Designing a Minibinder for Intraflagellar Transport Protein 81 Homolog

A binder for this site on intraflagellar transport protein 81 homolog must accommodate mixed chemistry. Nonpolar proline, valine and leucine side chains lie among acidic and basic ones, so covering the greasy surface also means dealing with nearby charges. The starting design is a helical minibinder of 94 residues. All structures and outcomes here come from computation, not from experiment.

Target sequence: MSEQIKFIIQELNKEPFNKKFNLISFDSLRTDNLLQIVNDVFTEVDPKMKTDVRAEDPEQMVLKNLNFLRVLKYKPPETMDLSDFRQGLVTGEKSVIYHILEWILRRVPELKKNEHIWHNFL

Starting binder sequence: MSILEMLIRAGLQAALKYRELRAEGLSPLDEDGEASEAAHNAARYGASVLKNTDNPELLRRVRAYLKSGAPEAEIDSIVDELIVELRRIYRELQ

Predicted starting complex, target first:
């Protein structure tokens, strides 16, 4: 089991997310459930990001997610082509989504304290 | 690659996965099954692509499926038509 996946599950099970995942239930998440978890984590950083992934147009969701990640100064893995990263974000590819979740979850307090980010992109 | 091209590829991937699962005997009416997931993904991405195209009847059928479900034969038909339409739109972008 990846240390990345273990870390993500541990953080999601803590406050404020209070999920109840284990390896089996996390690995079995459908794409829309996984993308909703991304939105839940985004929402903790900026409450204005809150949306229902199943109801939102995938095109608009991807554009909104890409802009938010850009403002947060998230960088995809250097080993991943930018086109592959964007496609993985569209499709909810686990390698892309897990990298995003790990990056944010390690930095939630830091990201929440940056008032400049809150005011300039929303 | 544009976001539209990425949506087309995602829709095609899900639609082709659906046909593979159907060939294995799985039903899209099993709401917890892989065939149901693949059909819904094909429909979601398909609707996003079709919203700006000149195929309002297929879009209407796809949206009805997403909202209220559909009989197995209708899901098969929607997915087959999505494969054709998404390939056509993808070729036009090339």
């Amino acid at each position: 089991m990846s240390e990345q996946i273990k870390f993500i599950i541990q953080e999601l099970n803590k406050e404020p997310f209070n999920k109840k995942f284990n390896l089996i239930s996390f690995d079995s998440l459908r794409t829309d459930n996984l993308l909703q978890i991304v939105n839940d984590v985004f929402t903790e950083v900026d409450p204005k990001m809150k949306t229902d992934v199943r109801a939102e147009d995938p095109e608009q969701m991807v554009l909104k997610n890409l802009n938010f990640l850009r403002v947060l100064k998230y960088k995809p893995p250097e080993t991943m082509d930018l086109s592959d990263f964007r496609q993985g974000l569209v499709t909810g590819e686990k390698s892309v989504i897990y990298h995003i979740l790990e990056w944010i979850l390690r930095r939630v307090p830091e990201l929440k304290k940056n008032e400049h980010i809150w005011h300039n992109f929303l | 690659m544009s976001i539209l091209e990425m949506l087309i590829r995602a829709g095609l991937q899900a639609a082709l996965k659906y046909r593979e699962l159907r060939a294995e005997g799985l039903s899209p009416l099993d709401e917890d099954g892989e065939a149901s997931e693949a059909a819904h993904n094909a429909a979601r991405y398909g609707a996003s692509v079709l919203k700006n195209t000149d195929n309002p009847e297929l879009l209407r059928r796809v949206r009805a499926y997403l909202k209220s479900g559909a009989p197995e034969a209708e899901i098969d038909s929607i997915v087959d038509e999505l494969i054709v339409e998404l390939r056509r739109i993808y070729r036009e972008l090339q």

Each trial makes one replacement in the baseline, the best design so far.

Trial 1. Met6Leu alters the binder's first helix, where methionine rests against the target's Arg86, Gln87 and Val90. The predicted result is unchanged binding, and the baseline stays. Leucine touches the same residues and adds a hydrogen bond from its backbone to Gln87. In this setting, the two similarly sized nonpolar side chains appear interchangeable.

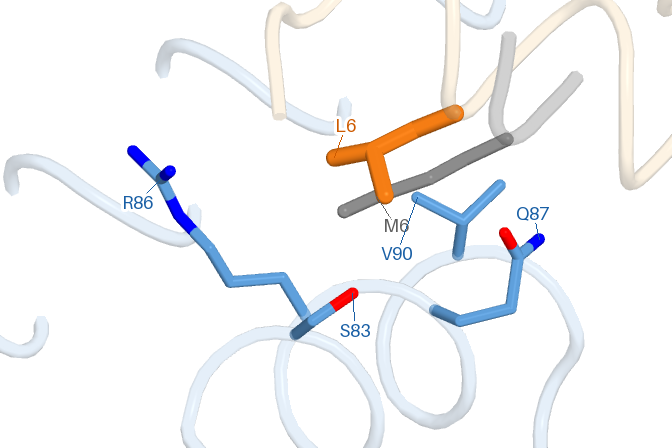
Met6Leu beside target Ser83, Arg86, Gln87 and Val90, with the old side chain in gray, the new one in orange and target residues in blue. In every panel, a dashed line is a polar contact in that particular model; a bond that most other predictions lack is treated as absent in the text.

Trial 2. Ser48Glu replaces a serine in the binder's second helix that touches the target's Pro58 and hydrogen bonds to Asp57 and the backbone of Glu59. The complex is likely far looser than with the baseline, so serine stays. Glutamate still meets Pro58, but it loses the hydrogen bonds and brings negative charge close to Asp57 and Glu59, probably causing repulsion. The binder's Lys51 also loses its salt bridge to Glu59, and its Met6 loses contact with Gln87.

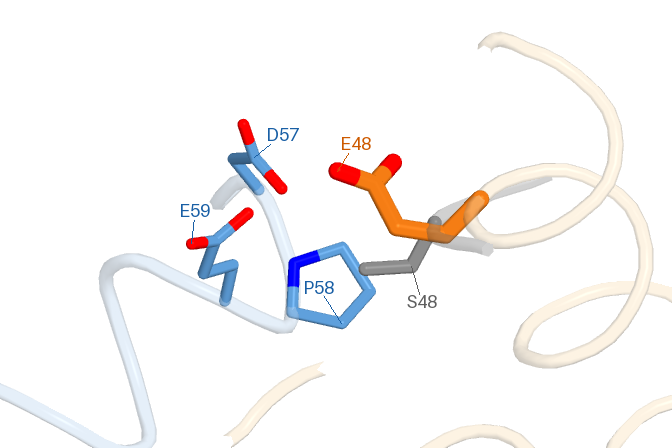
Ser48Glu with target Asp57, Pro58 and Glu59.

Trial 3. Arg44Met changes a second-helix residue that lies against the target's Pro58. This variant is predicted to be less able to bind and is dropped. Methionine keeps the proline contact, so contacts alone do not explain the loss. Arginine's positive charge may suit the acidic surroundings of target Glu56 and Asp57.

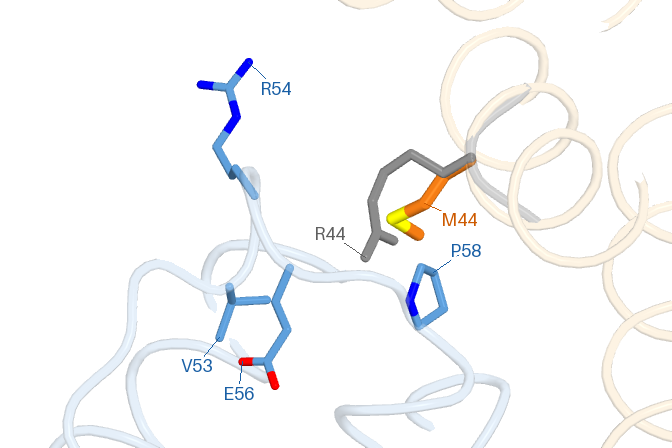
Arg44Met with target Val53, Arg54, Glu56 and Pro58.

Trial 4. Ser48Gly removes the binder side chain that hydrogen bonds to the target's Asp57 and Glu59 and touches Pro58. The predicted reading is a large loss in affinity, and serine is retained. Glycine only grazes Asp57 and Pro58. With no repelling charge introduced, the missing hydroxyl is a likely cause, although glycine may also weaken the helix.

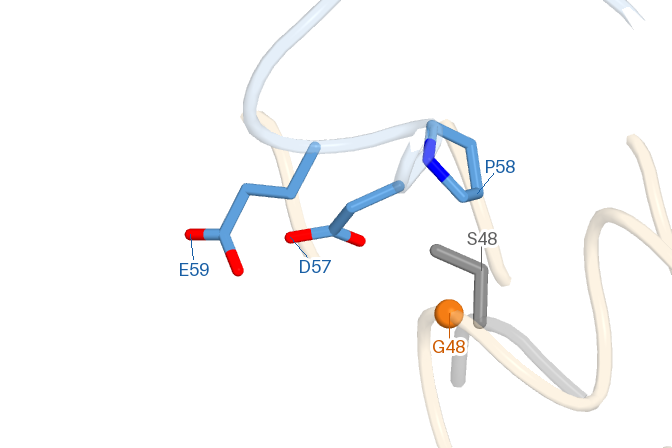
Ser48Gly with target Asp57, Pro58 and Glu59.

Trial 5. Ser48Phe puts an aromatic ring in place of the same serine, facing the target's Asp57, Pro58 and Glu59. Binding is expected to be greatly diminished, and the baseline stands. No reliable bound arrangement emerges, so new contacts cannot be described. Together, the replacements here suggest a need for a small side chain that can donate a hydrogen bond.

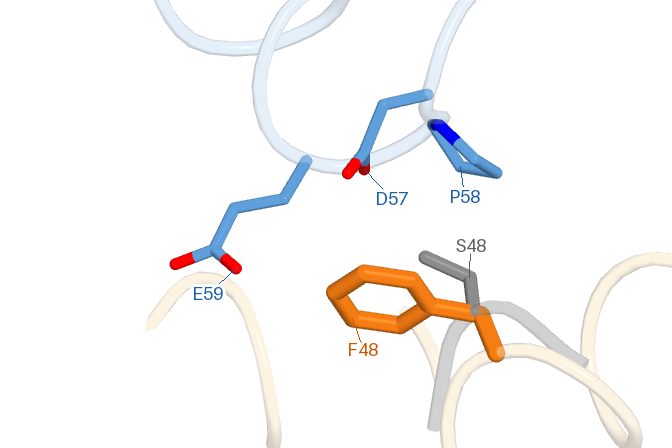
Ser48Phe with target Asp57, Pro58 and Glu59.

Trial 6. Glu31Ile changes a binder loop residue whose backbone hydrogen bonds to the target's Arg30. The replacement is predicted to be neutral and is not adopted. Isoleucine keeps the bond, as befits an interaction made through the main chain.

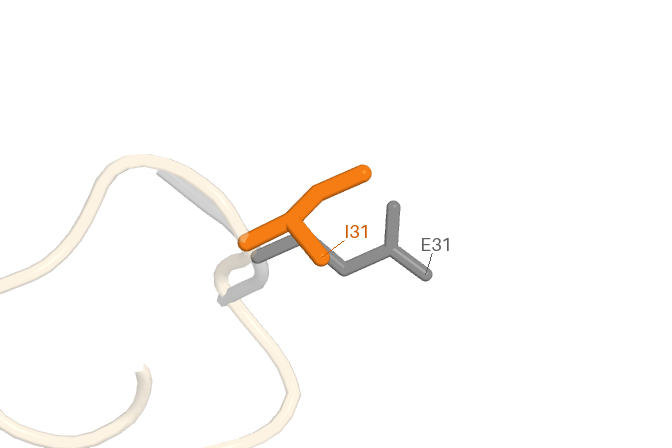
Glu31Ile, with no target residue near enough to draw.

Trial 7. Glu31Ala shortens the same loop residue, whose link to the target's Arg30 runs through its backbone. The computed verdict is that binding is unaffected, so glutamate remains. The hydrogen bond again survives. Since acidic, branched and small side chains perform alike, the side chain probably contributes little.

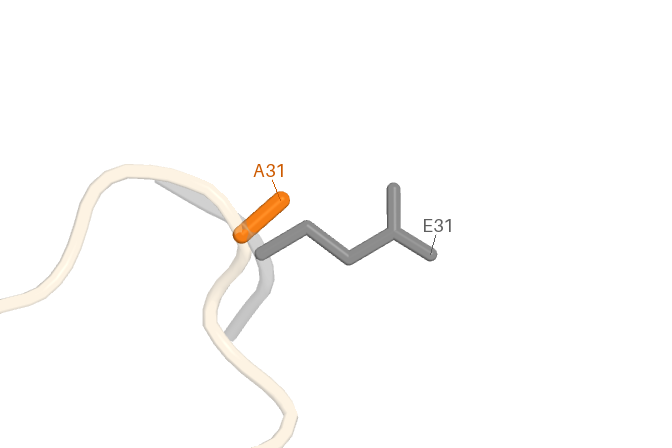
Glu31Ala, with no target residue near enough to draw.

Trial 8. Arg9Asn replaces a first-helix arginine that only brushes the target's Gln87. The complex is predicted to be tighter, and this variant becomes the baseline. Asparagine also makes only slight contact with Gln87, so the contacts leave the gain unexplained. Removing a long, positive side chain from the neighborhood of target Arg86 may help.

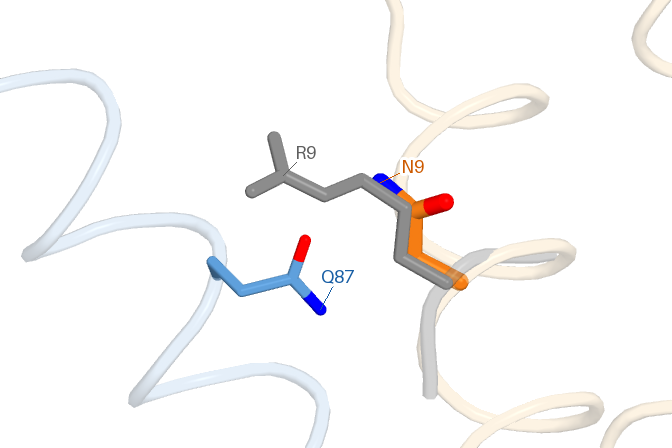
Arg9Asn with target Gln87.

Trial 9. Met6Leu is now made in the binder carrying Asn9. Here methionine touches the target's Ser83, Arg86 and Gln87, and its backbone hydrogen bonds to Gln87. The variant is predicted to be better able to bind, and Leu6 joins Asn9 in the baseline. Leucine keeps the hydrogen bond and trades Ser83 for nonpolar Val90, while the binder's Ile3 gains contact with target Leu63. Better hydrophobic seating of the helix is a plausible reason. The contrast with trial 1 suggests that a replacement's value can depend on its neighbors.

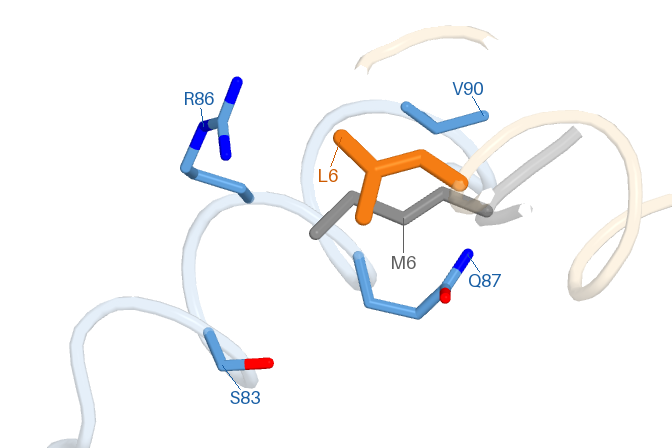
Met6Leu with target Ser83, Arg86, Gln87 and Val90.

Trial 10. Tyr90Leu alters the binder's fourth helix, where tyrosine has no lasting contact with the target. There is probably no real difference in predicted affinity, and tyrosine is kept. Leucine is likewise out of contact, which would account for the result.

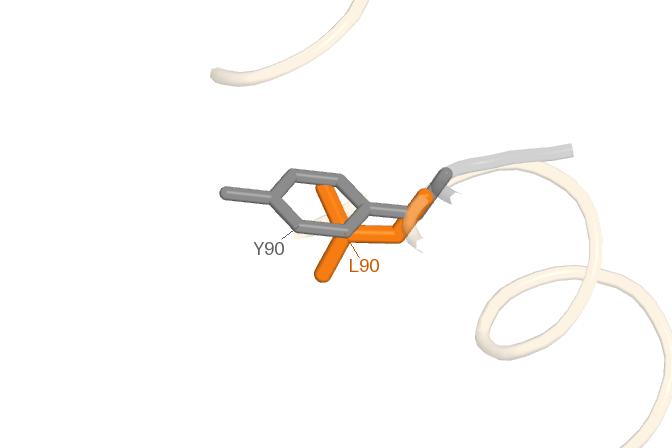
Tyr90Leu in the binder, with no target residue near enough to draw.

Trial 11. Lys51Asn replaces a second-helix lysine that lies against the target's Asp57 and forms salt bridges with Asp57 and Glu59. Binding is expected to diminish, so lysine stays. Asparagine makes no persistent target contact. Short and neutral, it apparently cannot replace lysine's reach and charge.

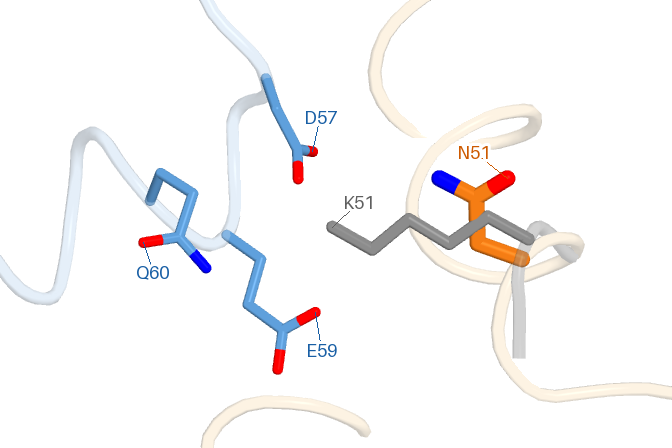
Lys51Asn with target Asp57, Glu59 and Gln60.

Trial 12. Asn41Gln lengthens a second-helix residue that has no stable target contact. The change is predicted to make little difference and is set aside. Glutamine just reaches the target's Thr31. Elsewhere, binder Asn9 settles against Gln87, while binder Arg44 meets Arg54 and hydrogen bonds to the backbone of Glu56. Added contacts evidently need not improve a design.

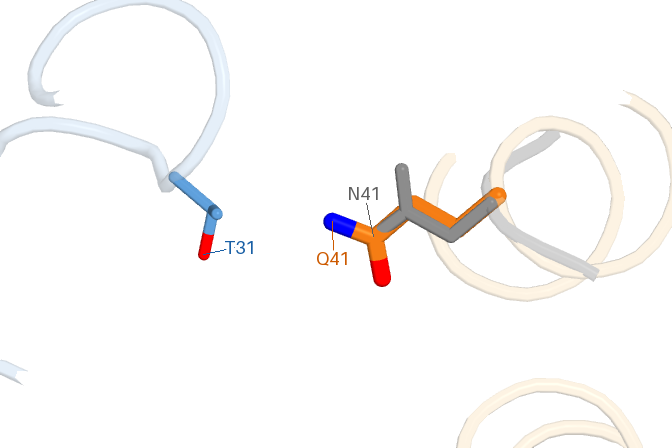
Asn41Gln with target Thr31.

Trial 13. Glu20Arg reverses a charge in the binder's first helix, at a position without sustained target contact. The predicted result is unchanged binding, and the baseline holds. Arginine finds no steady partner on the target either, so the sign of this charge seems to matter little.

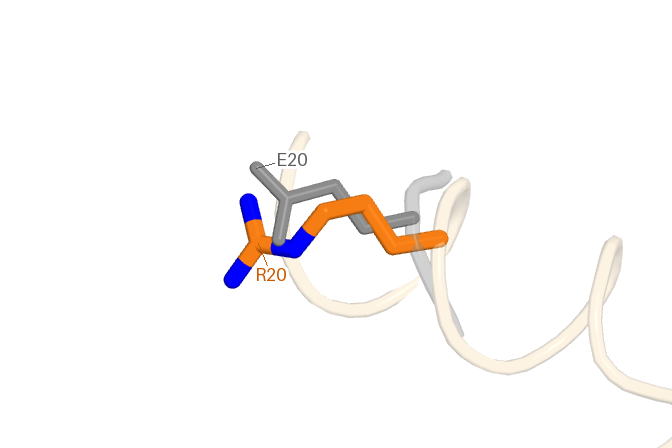
Glu20Arg, with no target residue near enough to draw.

Trial 14. Leu6Phe enlarges the binder residue that rests on the target's Arg86, Gln87 and Val90 and bonds through its backbone to Gln87. The modelled complex is far looser, so leucine is retained. Phenylalanine preserves these contacts and adds Ser83, but the binder's Met1 loses its backbone hydrogen bond to Arg86. The rigid ring may displace the start of the helix in a way that leucine does not, though the contacts only partly explain so large a loss.

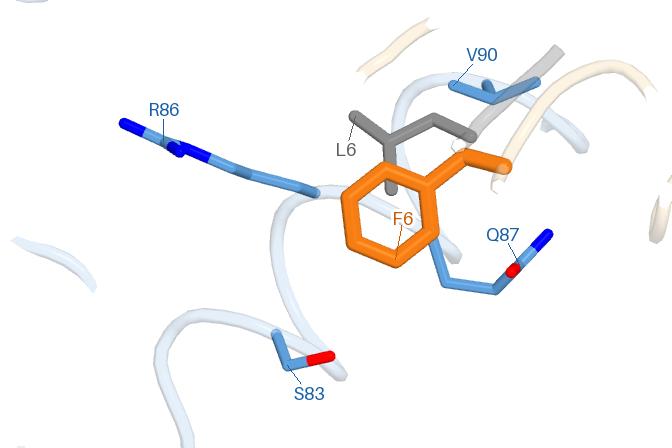
Leu6Phe with target Ser83, Arg86, Gln87 and Val90.

Trial 15. Lys51Ile substitutes a nonpolar side chain for the binder lysine paired with the target's Asp57 and Glu59. The variant is predicted to bind less well and is discarded. Isoleucine makes no lasting target contact, and binder Ser48 loses its hydrogen bond to Asp57. Binder Glu37 gives up its salt bridge to Arg30 and its bond to the backbone of Thr31. New contacts from binder Asn9, Gln13 and Glu37 to target Gln87, Thr91 and Asp32, respectively, do not compensate. As with asparagine, the missing positive charge is the likely cause.

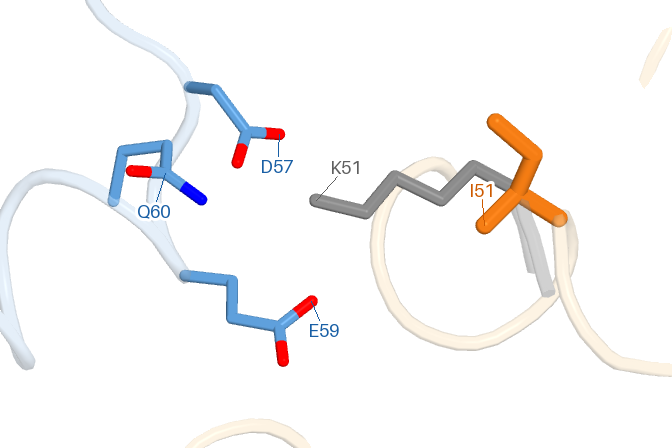
Lys51Ile with target Asp57, Glu59 and Gln60.

Trial 16. Ser68Asn changes a residue in the binder's third helix with no regular target contact. Its predicted effect is negligible, and serine stays. Asparagine also remains clear of the target, and a new contact between binder Arg44 and target Arg54 brings no evident benefit.

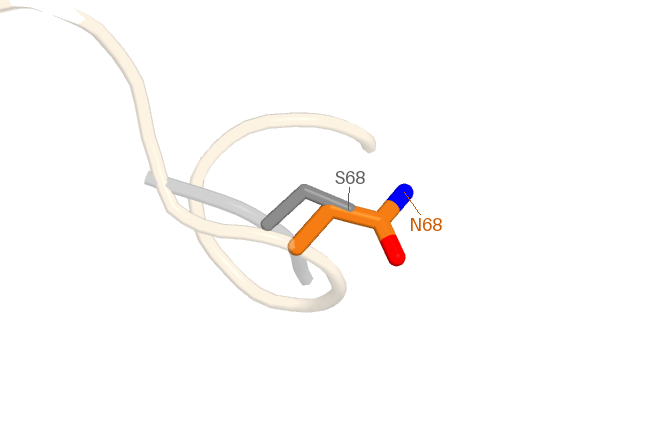
Ser68Asn, with no target residue near enough to draw.

The best design carries Met6Leu + Arg9Asn. It is predicted to bind far better than the starting design, and its interface is modelled with confidence.

Final binder sequence: MSILELLINAGLQAALKYRELRAEGLSPLDEDGEASEAAHNAARYGASVLKNTDNPELLRRVRAYLKSGAPEAEIDSIVDELIVELRRIYRELQ

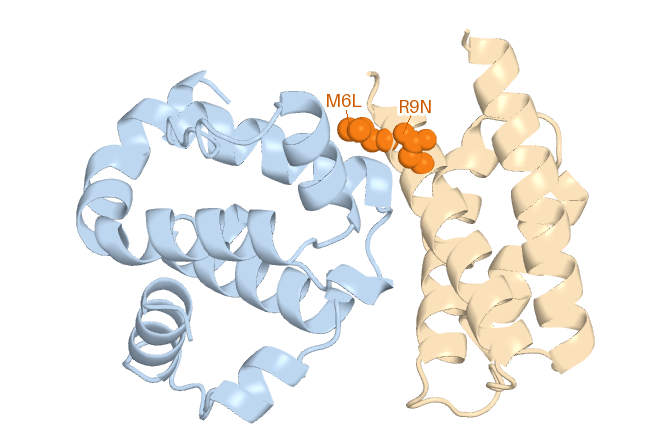
The final complex, with the target in pale blue, the binder in pale orange and the side chains that differ from the start as orange spheres.

At the target's acidic Asp57 and Glu59, the predictions favor a small hydrogen bond donor at binder position 48 and a long, positive side chain at 51, supplied by serine and lysine. Beside target Pro58, they prefer arginine to methionine at binder position 44. Near target Arg86, Gln87 and Val90, they favor leucine at 6 together with asparagine at 9, which hydrogen bonds to Gln87 in the final model.

Other binder residues contribute contacts but are untested. Ile3 meets target Val62 and Leu63, Leu7 meets Pro58 and Glu59, Tyr45 spans Pro58 and Val90, and Glu37 pairs with Arg30. Binder positions 20, 31, 41, 68 and 90 tolerate the replacements tried. The predictions argue against an aromatic ring at 6, against acid, bulk or glycine at 48, and against removing the positive charge at 44 or 51.